Client: The target is DNA-directed RNA polymerase subunit Rpo5: MTQELLQNKLVPWHEIVLAPEKDQILKKYGLSQDRLPQLLRDDPIVQALEANRGDLIRIIRNSPTAGMSTYYRIVE

The starting antibody Fv is: VH: QVQLQQWGAGLLKPSETLSLTCAVYGGSLSGKLWSWIRQPPGKGLEWIGEITRRGTTNYNPSLKSRVTMSVDTSKNQFSLKVSSVTAADTAVYFCARIELLGGPMDVWGKGTTVTVSS VL: QSVLTQPPSASGTPGQRVSISCSGSSSNFAYSFVWWYQQLPGTAPKLLIFLNNKRPSGVPDRFSGSKSGTSASLAISGLRSEDEADYYCAAGDASLSRWVFGTGTKVTVL

Backbone model:
Amino acid sequence: MTQELLQNKLVPWHEIVLAPEKDQILKKYGLSQDRLPQLLRDDPIVQALEANRGDLIRIIRNSPTAGMSTYYRIVE
Amino acid sequence: QVQLQQWGAGLLKPSETLSLTCAVYGGSLSGKLWSWIRQPPGKGLEWIGEITRRGTTNYNPSLKSRVTMSVDTSKNQFSLKVSSVTAADTAVYFCARIELLGGPMDVWGKGTTVTVSS
Amino acid sequence: QSVLTQPPSASGTPGQRVSISCSGSSSNFAYSFVWWYQQLPGTAPKLLIFLNNKRPSGVPDRFSGSKSGTSASLAISGLRSEDEADYYCAAGDASLSRWVFGTGTKVTVL
């Protein structure tokens, strides 16, 4: 699971967003944590990052046509 | 601010095993990847491999059969072994941290010169 | 097998702008991020640009990066004598499950 992630060099950038930036992002988008898409505790990304329940994960994907896109998910 | 300090034997004979260690200061091994890179004299950089705190590895296929990396969590250290060295393994060896999943080396050690004599 | 090709050298006078290309031959490079490293003589590489165009804290804004398809570029505006160094791009190589560095560019300040 983790080894497959290390071997896949096209995996999007993932990072844990810490307070106070987490709070600023939720406020800016008018969101509660309950409305964001979730990452399950068993998700290989959560395990690799060693993330905890409630952590906000920023995901950045590169596309040759669309450029960089940013997404957010909450660890459940 | 994270700093990496590295050490190991700098002069080897052919067929010996290269062994290098890197200590992490100002940060934890958790949630990062730990990597070794080498640079032969006057040449470019070659990624050797990476390891997680829990011991999961990914090695450069060109070196995989001779490379072993390990981690010692109690000492906050990680290590590289390269078996059966030849003159082609003469290089400066760097340890480095990969900050986030899918990211490259963001903090580097100062390097260790390894010479394999004839 | 994937190679990130850079020009072997580039030069400029103080105050000029120097650009360094980084080209990948693999279609997977179009989907990868590019990183740039500066290596001053006798030192370890230092991360200069990450995620194609972002600067770490402490890197001056005269360093900038861009990426389009299979080509990436590092630009140094306002060239200074301390910028004389070797510069490497880097990216993931999905076909061989490894990180790959570019061939390197020596920048000389005239």

Consultant: All the structures and outcomes we discuss are computed predictions, plausible but unconfirmed by measurement.

Client: With each chain numbered sequentially, H: and L: marking heavy and light, and target residues unprefixed, what does L:F33N in CDR-L1 do?

Consultant: It comes out far behind the start in the prediction. The phenylalanine lies against I60, R61, N62 and M68, while the variant has no reliable pose. A small amide probably cannot replace that broad nonpolar surface.

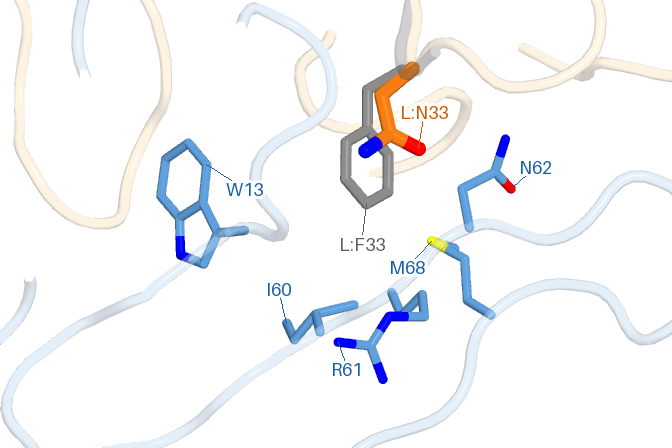
L:F33N is overlaid on the earlier pose near I60, R61, N62 and M68, with the old side chain gray, the new orange and target residues blue. Each close-up shows one of several predicted models, with close polar atoms joined by dashes; the text follows the consensus of the predictions, so the two can differ.

Client: What about H:T56I/H:L101E, in CDR-H2 and CDR-H3?

Consultant: This is a far poorer predicted binder. Originally H:T56 touches T2 and Q3, and H:L101 meets I45; the variant cannot be placed with confidence. A charge beside nonpolar I45 may be costly, but the two edits aren't separated.

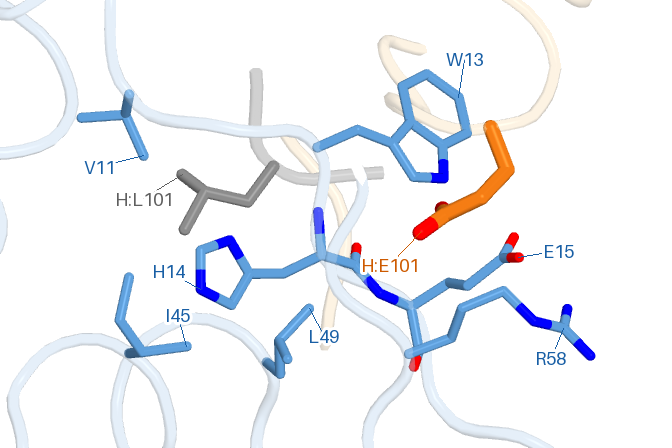
H:L101E is overlaid on the earlier pose near V11, H14, I45 and L49.

Client: And H:G31P in CDR-H1?

Consultant: It falls behind in the prediction. The glycine backbone hydrogen-bonds to target E50, and with proline the pose is uncertain. Proline restricts the backbone and lacks an amide hydrogen, either of which could disrupt that bond.

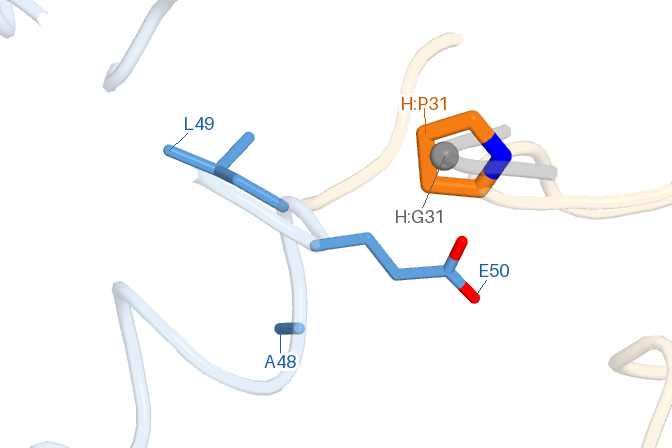
H:G31P is shown beside target A48, L49 and E50.

Client: How does H:T52S/H:T57V in CDR-H2 fare?

Consultant: The prediction is about level. Position 52 stays marginal, and H:V57 gains a backbone hydrogen bond to Q3. Packing on L6 and L49 increases elsewhere, but H:N58 loses its bond to the L6 backbone, so the changes may cancel.

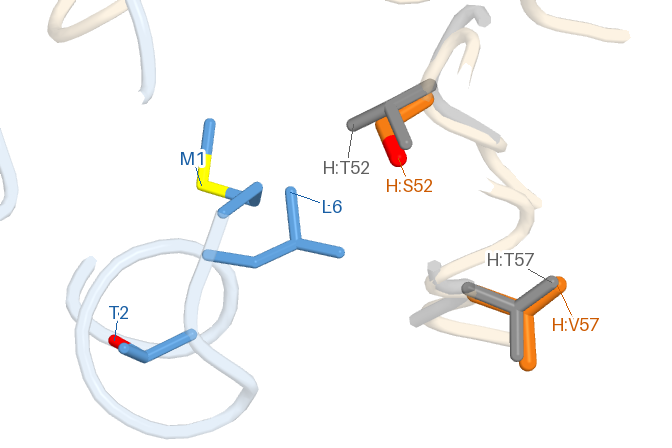
H:T52S/H:T57V appears with M1, T2 and L6.

Client: What of L:Y31F/L:D93S, in CDR-L1 and CDR-L3?

Consultant: Predicted binding hardly changes, so the start remains the running best. Either ring rests on P64, suggesting the hydroxyl is dispensable, and position 93 only grazes K9 in both. L:S97 loses its hydrogen bond to the Q7 backbone.

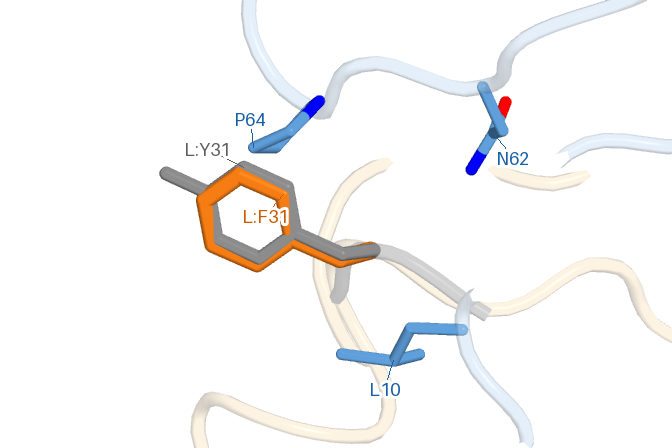
L:Y31F is drawn with L10, N62 and P64.

Client: And L:N28D in CDR-L1?

Consultant: It is a better predicted binder and becomes the running best. Asparagine scarcely reaches L10, whereas the similarly shaped aspartate packs against it. That contact doesn't explain why a negative charge helps.

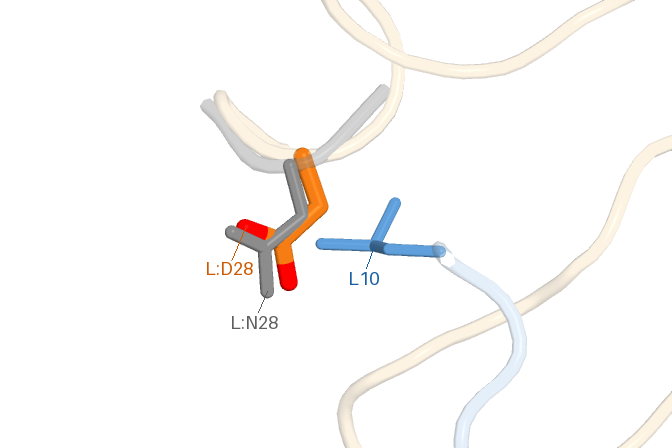
L:N28D is shown beside L10.

Client: What does adding H:L33I/H:T56L, in CDR-H1 and CDR-H2, do?

Consultant: The pair comes out ahead in the prediction and is carried forward. H:I33 keeps the contact with L6 and adds M1. H:L56 also adds M1 to threonine's contacts with T2, Q3 and L6, and H:E50 now meets L6. Fuller nonpolar coverage of the target's N-terminal helix probably helps, though neither edit can be credited alone.

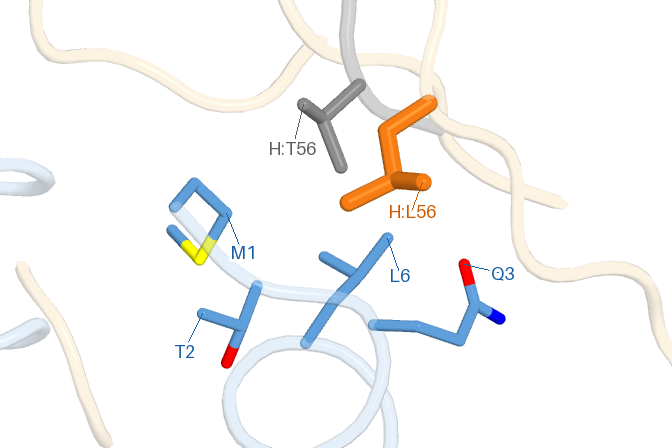
H:T56L appears with M1, T2, Q3 and L6.

Client: How about L:A30L/L:S97A, in CDR-L1 and CDR-L3?

Consultant: It roughly ties the running best in the prediction and isn't kept. Leucine touches only P64, as alanine does. L:A97 stays against Q7 but lacks the hydroxyl that bonds to its backbone.

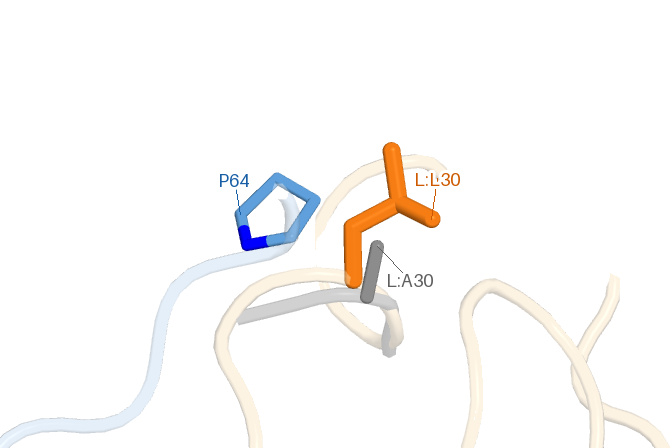
L:A30L is drawn beside P64.

Client: What happens with H:L100Y in CDR-H3?

Consultant: This variant is a better predicted binder and the new running best. Tyrosine contacts W13 and E15, as leucine does. Nearby, H:L101 gains a backbone-to-backbone hydrogen bond with H14 while leaving L49, and H:N58 picks up Q7. The aromatic ring may suit W13 and settle the loop against that strand.

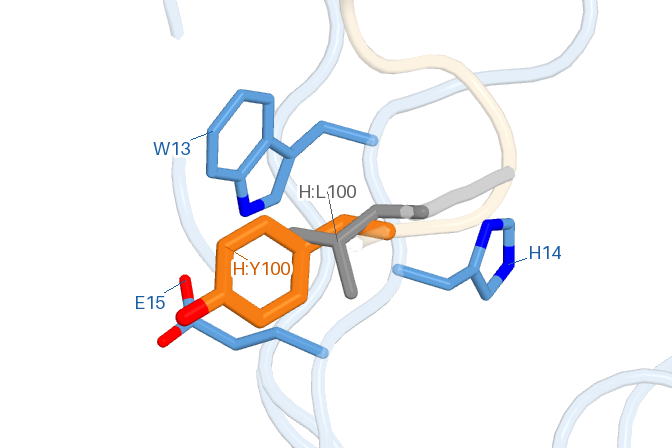
H:L100Y is shown with W13, H14 and E15.

Client: And L:S97G in CDR-L3?

Consultant: It makes little predicted difference, so serine stays. Glycine gives up the hydrogen bond and packing with Q7, merely brushing Q7 and K9. Those serine contacts appear to contribute little.

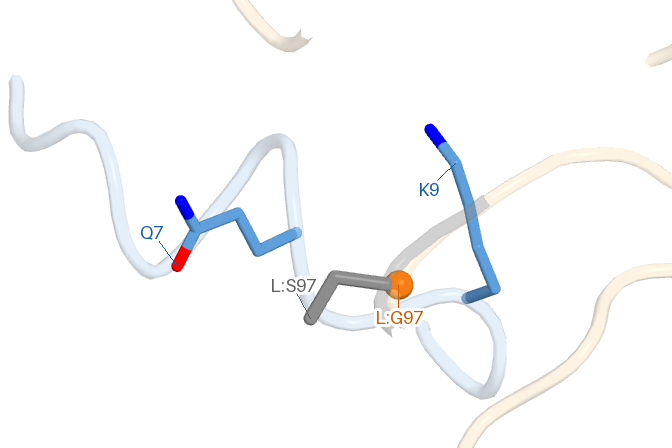
L:S97G appears beside Q7 and K9.

Client: What about H:L101F in CDR-H3?

Consultant: In the prediction it comes out behind the running best. Leucine sits against L5, V11 and H14. Phenylalanine keeps the H14 backbone bond and contacts L6, V11, I45, A48 and L49. CDR-H2 contacts also shift: H:R54 gains Q47 and E50, H:L56 trades T2 for Q3, and H:T57 loses its backbone bond to Q3. The bulkier ring may disturb the surrounding fit despite reaching further.

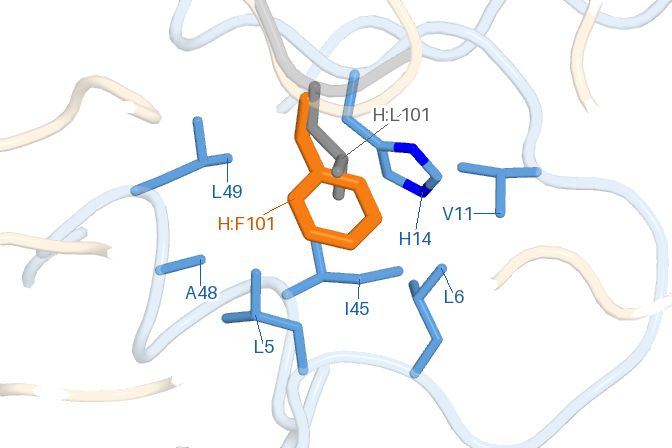
H:L101F is drawn among L5, L6, V11, H14, I45, A48 and L49.

Client: How does L:A30M in CDR-L1 do?

Consultant: Predicted binding is about the same, and the edit isn't kept. Methionine still meets P64, but alanine's backbone hydrogen bond to N62 is lost. The extra length finds no new partner.

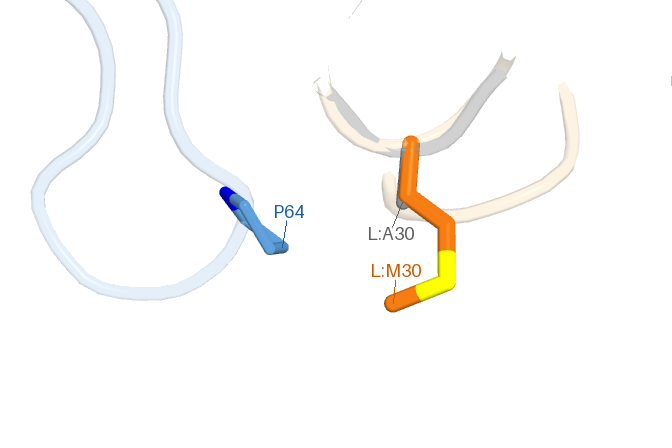
L:A30M is shown next to P64.

Client: And H:L101K in CDR-H3?

Consultant: That is a far poorer predicted binder. Leucine's contacts with L5, V11 and H14 give way to an unreliable pose. Burying a charge in this largely nonpolar patch is probably costly, which also fits the earlier variant containing glutamate here.

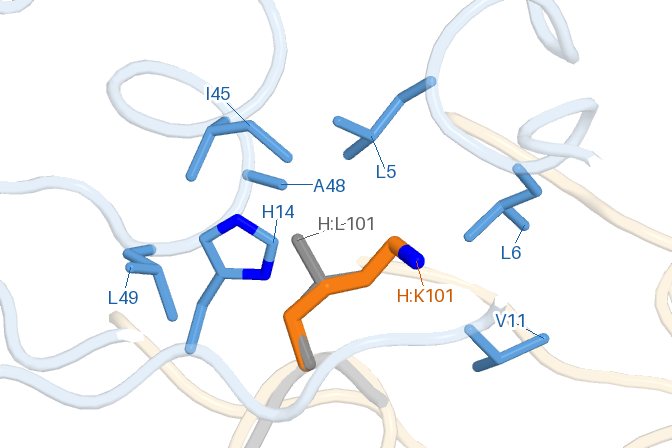
H:L101K appears among L5, V11, H14, I45 and L49.

Client: What does H:G102F/L:W99Q, in CDR-H3 and CDR-L3, give?

Consultant: It lands far behind in the prediction. Glycine skims V11, P12 and W13, and phenylalanine presses on V11. L:W99 lies against K9, whereas glutamine holds no steady contact. Despite gains at Q47, E50 and L10, the salt bridge from H:E50 to K9 disappears, and H:I33 and H:T52 leave L6. Crowding, loss of the tryptophan, or both could be responsible.

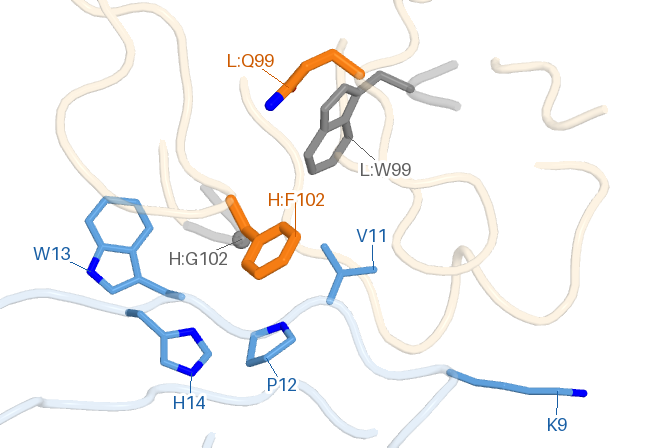
H:G102F/L:W99Q is drawn with K9, V11, P12, W13 and H14.

Client: And H:R53K in CDR-H2?

Consultant: The prediction stays about even, so arginine remains. Its salt bridge to target E50 dwindles to a glancing contact with lysine, while H:L101 gains M1. That bridge seems not to be essential.

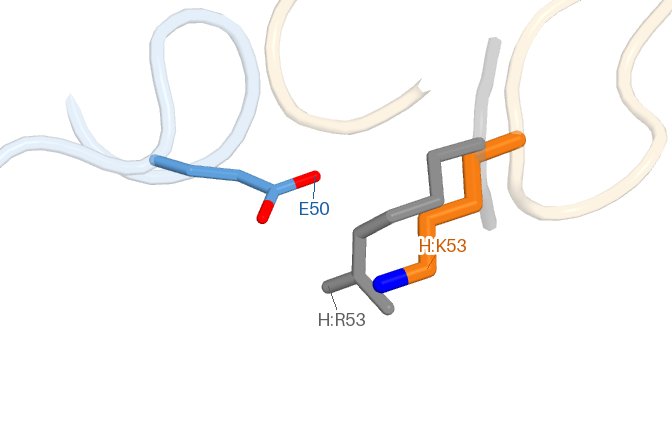
H:R53K is shown beside target E50.

Client: Which design is best overall?

Consultant: The one carrying H:L33I/H:T56L/H:L100Y/L:N28D, a far better predicted binder than the start, with a confidently modelled interface: VH: QVQLQQWGAGLLKPSETLSLTCAVYGGSLSGKIWSWIRQPPGKGLEWIGEITRRGLTNYNPSLKSRVTMSVDTSKNQFSLKVSSVTAADTAVYFCARIEYLGGPMDVWGKGTTVTVSS VL: QSVLTQPPSASGTPGQRVSISCSGSSSDFAYSFVWWYQQLPGTAPKLLIFLNNKRPSGVPDRFSGSKSGTSASLAISGLRSEDEADYYCAAGDASLSRWVFGTGTKVTVL

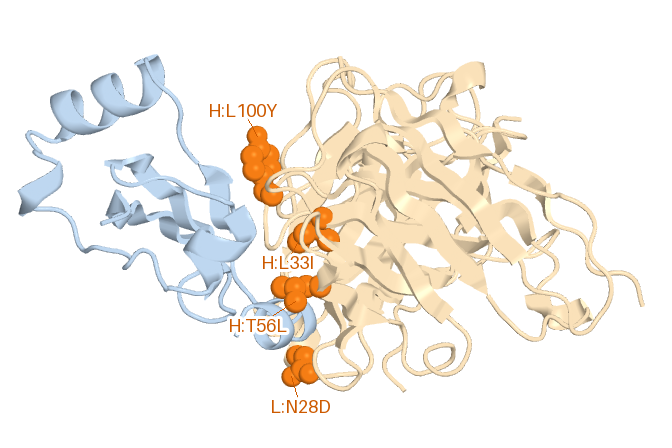
The whole final complex shows the target in pale blue, the binder in pale orange and side chains differing from the start as orange spheres.

Client: What does this target want from a binder?

Consultant: The predictions favor nonpolar and aromatic side chains sized to their sites. On the target's strands, that means aromatic L:F33 against I60, R61, N62 and M68, and H:Y100 against W13, which L:W35, L:F50, L:L51 and H:P104 also surround. Leucine fares best of the residues tried at H:101, with its backbone bonded to H14. The aliphatic pair H:I33 and H:L56 suits the N-terminal helix, while L:W99 and acidic H:E50 hold K9. Aspartate is favored at L:28, for unclear reasons.

Positions L:30, L:97 and H:53 tolerate the edits tried. The predictions argue against charge or a bulky ring at H:101, a small polar residue at L:33, proline at H:31, and enlarging H:G102 while removing the L:W99 ring.